# Substitutions in a minibinder against ribosomal RNA large subunit methyltransferase H

The target is bacterial ribosomal RNA large subunit methyltransferase H.

Target sequence: MAKMIFLTVGSLKNKACLALQEEYLGRIRHYTSCELIEARDATQKIPESENLLKKIGSGDFVVLLDEKGKTVSSTGLAQQIQKWNGQGLKRVVWIVGGAFGVAEEIKKKANLVLSLSSLTLPHELARVVFFEQIYRAFTILKGEKYHHE

Starting binder sequence: SRFFFYQASDDRALLIQEGGDEDDFYVFTVDLDTDEFKDYGSDSDSSSDSESEKIAKEIYDEYAPEYKKKRKEEGFLFVISR

Folding the sequences together gives this model.
Amino acid sequence: MAKMIFLTVGSLKNKACLALQEEYLGRIRHYTSCELIEARDATQKIPESENLLKKIGSGDFVVLLDEKGKTVSSTGLAQQIQKWNGQGLKRVVWIVGGAFGVAEEIKKKANLVLSLSSLTLPHELARVVFFEQIYRAFTILKGEKYHHE
Amino acid sequence: SRFFFYQASDDRALLIQEGGDEDDFYVFTVDLDTDEFKDYGSDSDSSSDSESEKIAKEIYDEYAPEYKKKRKEEGFLFVISR
Repeated sequence: MAKMIFLTVGSLKNKACLALQEEYLGRIRHYTSCELIEARDATQKIPESENLLKKIGSGDFVVLLDEKGKTVSSTGLAQQIQKWNGQGLKRVVWIVGGAFGVAEEIKKKANLVLSLSSLTLPHELARVVFFEQIYRAFTILKGEKYHHE
Repeated sequence: SRFFFYQASDDRALLIQEGGDEDDFYVFTVDLDTDEFKDYGSDSDSSSDSESEKIAKEIYDEYAPEYKKKRKEEGFLFVISR
């Protein structure tokens, strides 16, 4: 199974968002090895993207989350993760940009560019939604129902 | 401001209130079985705005039946408020 690296910009400031991030990361760790890497934020897109680039290793499979990316359903995301497992990838790096988005150099490094939501959300809330969607994808892969009862 | 529900784990929902500024929002967690509002986590060292919580509860009471019906399909319900 590939290790999931969640490469984000800065720390969450909203207390509820921080708590939810930690809860979903804890749940994801039950399914796969993962690590959160918070690259230093900046006041402009290019310096901020340079901080992200420093965290990407050669040979990493890079997935960029971008509202202009290919829209996927929760089932589609689960199928994508299953495909990577079959390909023997070592590290999958998910990039979640800050409020500025990312510079073109990041887009050039991306092997895949995805969109998980049609909503325009504040960036901290978008990060929480991303972690929930990853957790949801693993529940789908394992045949677990997202509990309603 | 806008409100929406988002599906959380364990039969919980997030009720999210967006403020006037892009980074202004409040998040309430609500147990969909008991209708109980909680801050995220177990500790209630509440610095929550009581007016914001009152408004959020009014929105929840109005829209929760629709959200509970739809949540299996979409994971969220978009609601507009005053």

All structures and binding changes described here are computational predictions, not experimental observations.

## Mutant 1: p.Asp23Thr

Carrying p.Asp23Thr, the binder is predicted to roughly match the starting design, which serves as the template. Its loop residue Asp23 only grazes target His123, whereas threonine rests against target Glu124. Removing a negative charge near a glutamate looks reasonable, and hydrogen bonds appear elsewhere, to target Tyr146 and Arg27. However, binder Phe25 loses its packing against target Asn14, so the changes may offset each other. The template is unchanged.

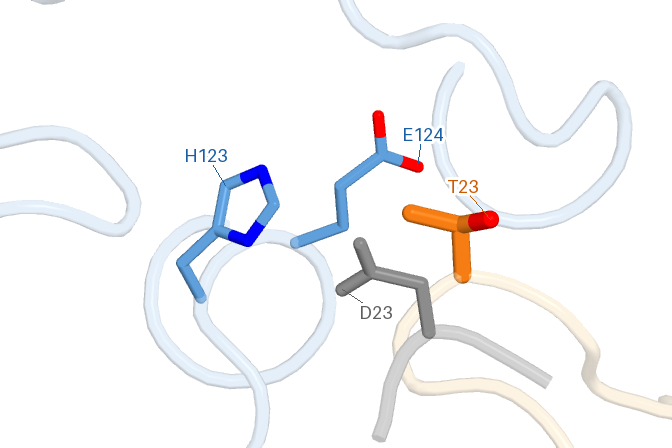
Binder p.Asp23Thr, with the old side chain in gray, the new one in orange, and target His123 and Glu124 in blue. Each close-up shows one of several predicted models, with close polar atoms joined by dashes; only those that persist from model to model count as bonds in the text.

## Mutant 2: p.Ala8Leu and p.Asp23Thr

Together, p.Ala8Leu and p.Asp23Thr raise the predicted affinity. Ala8, in the binder's first strand, hardly reaches target Tyr24 and Tyr146. The larger leucine lies against target Glu132 and makes a backbone hydrogen bond to target Arg136, while binder Thr23 only brushes target Asn14. The binder shifts, its Gln7 gaining a backbone hydrogen bond to target Arg136 and its Leu77 meeting target Leu121.

Since p.Asp23Thr alone is neutral, the gain probably comes from leucine filling more of the interface, possibly with help from the threonine. This double mutant becomes the template.

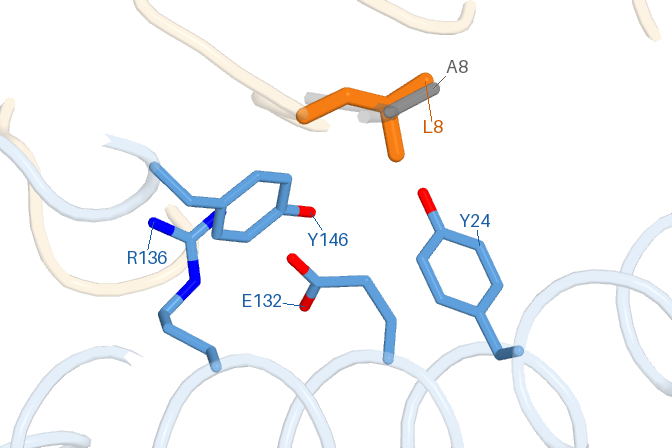
Binder p.Ala8Leu with target Tyr24, Glu132, Arg136 and Tyr146.

## Mutant 3: p.Arg2Phe and p.Arg12Glu

After p.Arg2Phe and p.Arg12Glu, predicted binding is greatly reduced. In the template, first-strand Arg2 skims target Thr120 and Pro122, and second-strand Arg12 sits near the like charge of target Arg27. Reversing that charge might seem helpful, but the mutant cannot be placed reliably on the target, so there are no new contacts to explain the loss or separate the substitutions. Neither is kept.

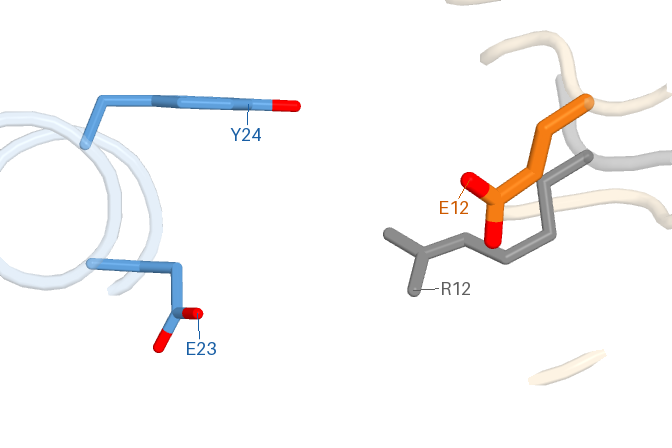
Binder p.Arg12Glu with target Glu23 and Tyr24.

## Mutant 4: p.Gly41Asp

With p.Gly41Asp, the modelled complex seems about as tightly bound as the template. Gly41, in a binder loop, makes only glancing contact with target Lys15 and Ala19. Aspartate reaches Ala16 on the same target helix, but a short, charged side chain probably gains little from lying against a methyl group. The template keeps its glycine.

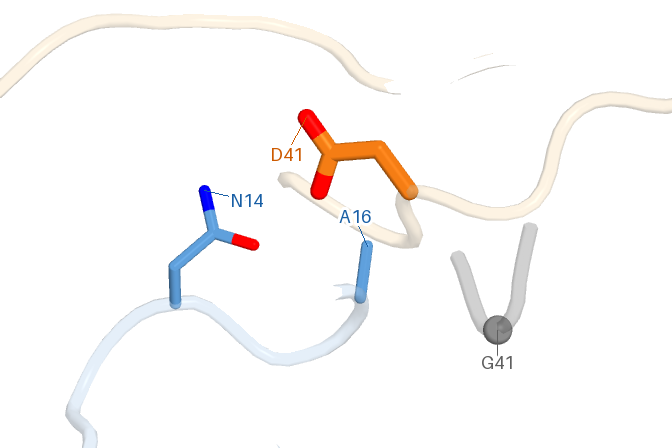
Binder p.Gly41Asp with target Asn14 and Ala16, the old binder superimposed on the new pose.

## Mutant 5: p.Phe25Ser and p.Gly75Ser

Once p.Phe25Ser and p.Gly75Ser are introduced, the binder is predicted to hold the target far more loosely. Phe25, in the binder's third strand, nestles against target Asn14 and Cys17 and makes a backbone hydrogen bond to that asparagine. Binder loop residue Gly75 lightly touches target Ser74, Gln133 and Arg136.

No dependable bound arrangement emerges for the mutant. Serine cannot replace the surface of an aromatic ring, and it also restricts a backbone more than glycine does, so either substitution could be responsible. The template stands.

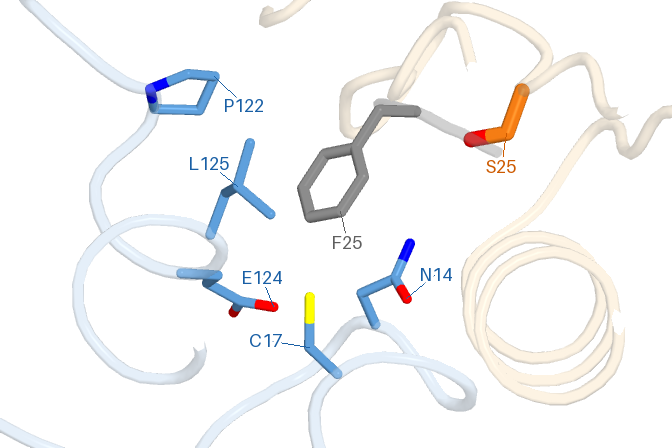
Binder p.Phe25Ser, overlaid on the template's pose, with target Asn14, Cys17, Pro122, Glu124 and Leu125.

## Mutant 6: p.Phe25Arg and p.Glu73His

Of the template and the mutant with p.Phe25Arg and p.Glu73His, the better predicted binder is the template, by far. Besides the Phe25 contacts, the template has a backbone hydrogen bond from its loop residue Glu73 to target Arg136. The mutant's placement is too uncertain to assign contacts.

Arginine has bulk, but its charge may suit the surface around target Cys17 poorly. Both Phe25 replacements fit a need for a hydrophobic ring, although each comes with a second substitution. This pair is dropped.

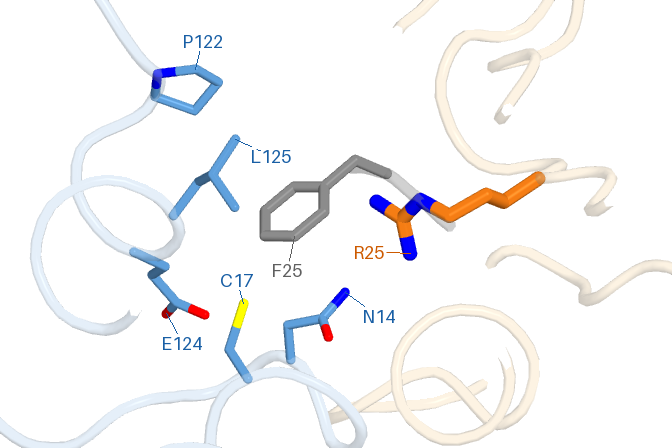
Binder p.Phe25Arg, overlaid on the template's pose, with target Asn14, Cys17, Pro122, Glu124 and Leu125.

## Mutant 7: p.Gly41Leu

The binder carrying p.Gly41Leu is predicted to outperform the template by a wide margin. Where glycine scarcely meets the target helix, leucine settles against target Lys15 and Ala16. Binder Phe25 also gains contact with target Leu125. Unlike aspartate, leucine offers a sizeable nonpolar surface, which likely suits the alanine methyl group and the hydrocarbon stem of the lysine. This mutant becomes the template.

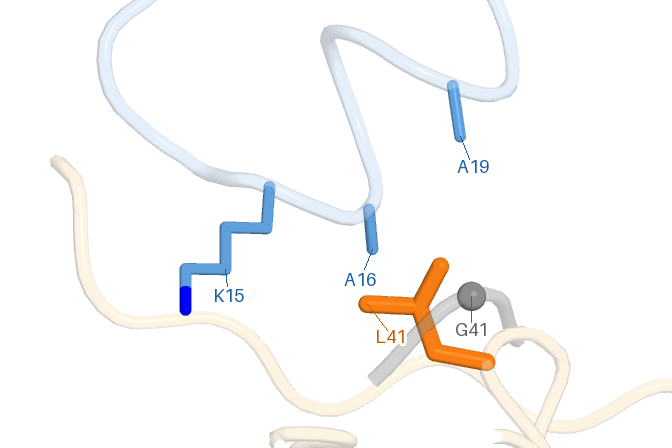
Binder p.Gly41Leu with target Lys15, Ala16 and Ala19.

## Mutant 8: p.Glu22Lys

Introducing p.Glu22Lys sharply lowers the predicted affinity. Binder loop residue Glu22 only brushes target Pro122, and lysine finds no lasting partner. Elsewhere, binder Ser9 loses contact with target Tyr146, and binder Thr23 with target Glu124. The cost therefore looks indirect, perhaps through a change in how this loop sits. Glu22 stays.

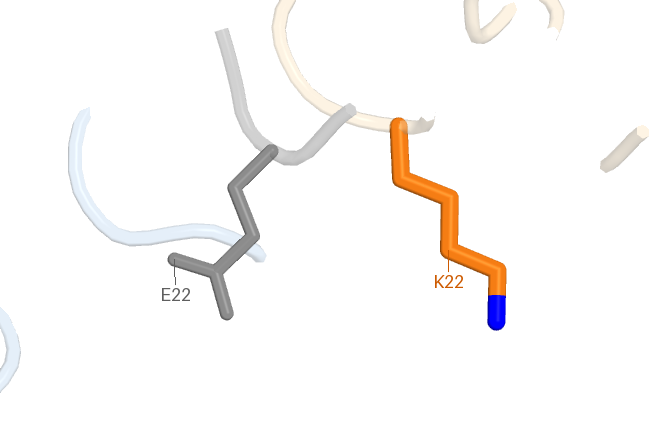
Binder p.Glu22Lys, the old binder superimposed on the new pose, with no target residue near enough to draw.

## Mutant 9: p.Tyr40Phe and p.Val79Pro

Computed binding after p.Tyr40Phe and p.Val79Pro is much weaker. Binder loop residue Tyr40 lies across target Ala19 and Leu20 and hydrogen-bonds to target Glu23, while Val79, in the binder's fifth strand, grazes target Leu119. Neither replacement keeps a stable contact. The binder shifts, its Tyr6 losing packing with target Glu132 and its Thr23 losing contacts with target Asn14 and Glu124.

Phenylalanine lacks the tyrosine hydroxyl, and proline can disrupt a strand by removing a backbone hydrogen-bond donor. Their effects cannot be separated here, and neither is kept.

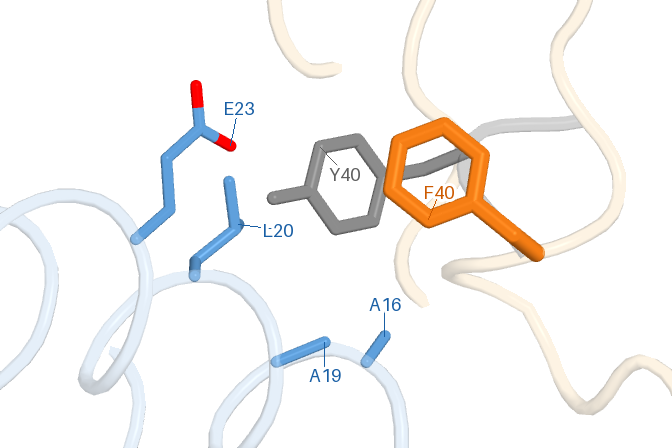
Binder p.Tyr40Phe with target Ala16, Ala19, Leu20 and Glu23.

## Mutant 10: p.Leu41Arg

With p.Leu41Arg, the modelled complex seems far more loosely bound. Leucine's contacts with target Lys15 and Ala16 disappear, arginine forms no persistent ones, and binder Phe25 parts from target Leu125. A long, positive side chain is probably unwelcome beside the target lysine. Taken with glycine and aspartate, this suggests that the position rewards nonpolar surface more than size alone. The template retains Leu41.

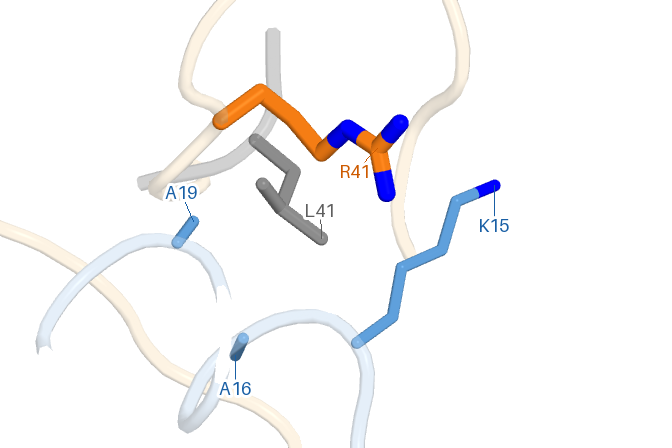
Binder p.Leu41Arg with target Lys15, Ala16 and Ala19.

## Mutant 11: p.Leu14Ile and p.Phe76Leu

Once p.Leu14Ile and p.Phe76Leu are in place, the binder is expected to bind more loosely. Leu14, in the binder's second strand, sits firmly against target Leu20, which isoleucine only just reaches, perhaps because it branches closer to the backbone. Binder loop position 76 has no consistent target contact with either side chain, though it could matter to the fold. Binder Phe25 again loses target Leu125. Either substitution may contribute, and the template is unchanged.

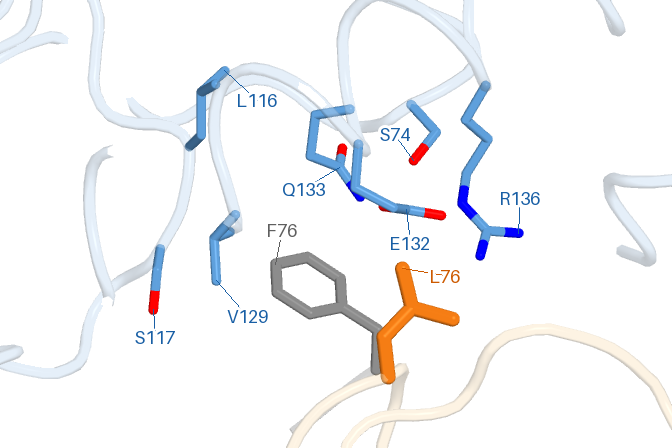
Binder p.Phe76Leu with target Ser74, Leu116, Ser117, Val129, Glu132, Gln133 and Arg136.

## Mutant 12: p.Glu18Gln and p.Asp49Thr

Between the template and the mutant with p.Glu18Gln and p.Asp49Thr, the better predicted binder is the mutant. Position 18, in the binder's second strand, skims target Pro122 both before and after, and binder loop position 49 has no regular target partner in either design. Binder Tyr40 even loses its hydrogen bond to target Glu23.

These contacts do not explain the gain. Both substitutions remove negative charge from a very acidic binder, which may ease repulsion. The pair is carried forward as the new template.

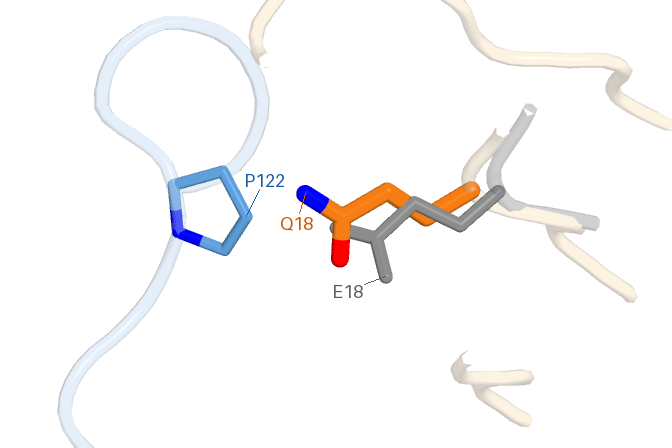
Binder p.Glu18Gln with target Pro122.

## Mutant 13: p.Phe4Ile

Carrying p.Phe4Ile, the binder is predicted to underperform the template. Phe4, in the binder's first strand, presses against target Leu121 and Leu125, while isoleucine makes only faint contact with them. Binder Leu8, Thr23 and Leu77 also lose their packing against target Tyr146, Glu124 and Leu121, respectively. The hydrogen bond from binder Tyr40 to target Glu23 returns but does not compensate. Hydrophobicity alone seems insufficient here, and the ring's reach probably matters. Phe4 stays.

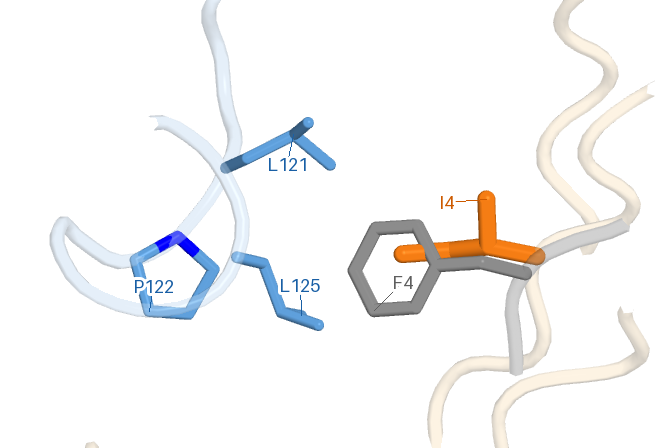
Binder p.Phe4Ile with target Leu121, Pro122 and Leu125.

## Mutant 14: p.Glu74Pro

The effect of p.Glu74Pro is a large fall in predicted affinity. Binder loop residue Glu74 has just a marginal contact with target Ser74, and proline maintains none. The binder moves, losing the packing of its Phe4 and Leu8 against target Leu121 and Tyr146, and the backbone hydrogen bond from its Gln7 to target Arg136. Proline's constrained backbone may reshape the loop and so unseat the first strand. The substitution is discarded.

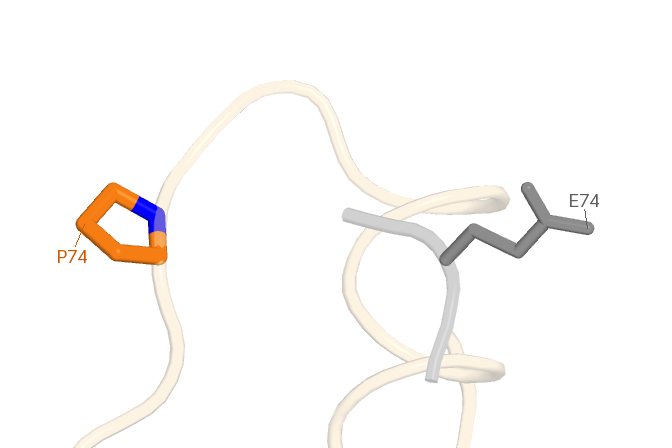
Binder p.Glu74Pro, the old binder superimposed on the new pose, with no target residue near enough to draw.

## Mutant 15: p.Glu22Asp

After p.Glu22Asp, predicted binding is reduced. Glutamate grazes target Pro122, and aspartate grazes both that residue and target Glu124. As with lysine, binder Ser9 loses contact with target Tyr146. Keeping the negative charge costs less than reversing it, which suggests that both charge and length matter, though such slight contacts do not establish why. The template keeps Glu22.

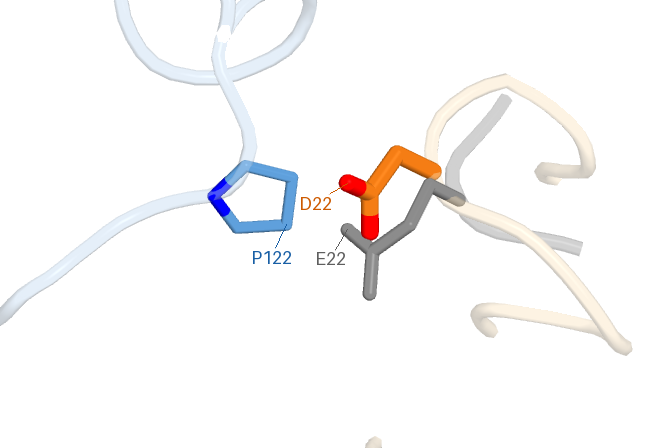
Binder p.Glu22Asp with target Pro122.

## Mutant 16: p.Asp45Ser and p.Glu74Val

With p.Asp45Ser and p.Glu74Val, the modelled complex seems much more loosely bound. In the template, these loop residues lie at the edge of contact with target Lys15 and Ser74, respectively. The mutant has no trustworthy placement, leaving the loss unexplained by contacts. Valine, like proline, limits backbone freedom and removes the charge at position 74, but losing an aspartate near a target lysine could also matter. Neither substitution is kept.

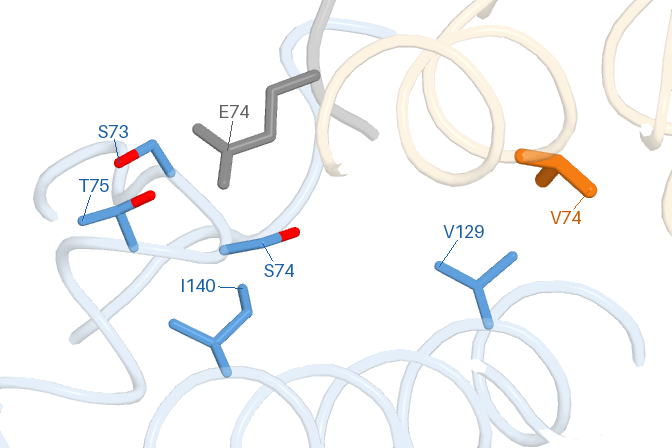
Binder p.Glu74Val, overlaid on the template's pose, with target Ser73, Ser74, Thr75, Val129 and Ile140.

## The resulting design and the target's preferences

The best design overall is mutant 12, which carries p.Ala8Leu, p.Glu18Gln, p.Asp23Thr, p.Gly41Leu and p.Asp49Thr. It is predicted to bind far better than the starting design, and its interface is modelled with confidence.

Final binder sequence: SRFFFYQLSDDRALLIQQGGDETDFYVFTVDLDTDEFKDYLSDSDSSSTSESEKIAKEIYDEYAPEYKKKRKEEGFLFVISR

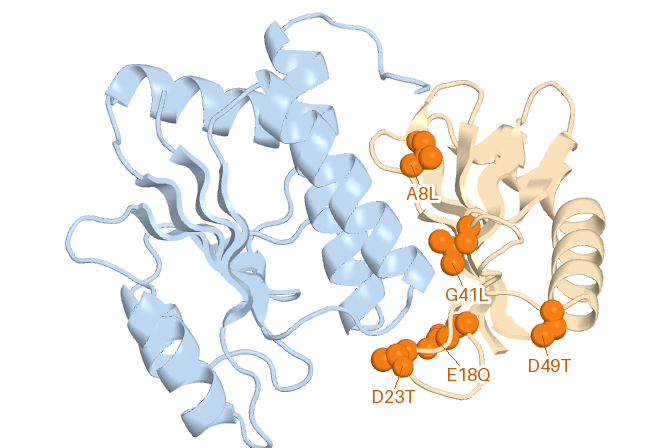
The whole final complex, with the target in pale blue, the binder in pale orange, and side chains that differ from the start as orange spheres.

The predictions favor nonpolar coverage of two target patches. Along the target helix from Lys15 to Leu20, the binder supplies Leu14, Phe25, Val27, Tyr40 and Leu41. Around target Leu119, Leu121 and Leu125, it supplies Phe4, Ile16 and Leu77. The clearest preferences are for leucine at binder position 41 and phenylalanine over isoleucine at position 4. Paired substitutions also point to leucine at 8 and, less firmly, an aromatic ring at 25.

The favored design adds hydrogen bonds from binder Tyr6 to target Glu132 and Gln133, and backbone hydrogen bonds from binder Gln7 and Leu8 to target Arg136 and from binder Thr23 and Phe25 to target Asn14. The bond to target Glu23 appears dispensable.

At the binder's periphery, the predictions favor neutral residues at 18 and 49, tested only together, and glutamate at 22 and 74. They argue against arginine at 41, lysine or aspartate at 22, proline at 74 and possibly 79, and shrinking the aromatic side chains that face the target.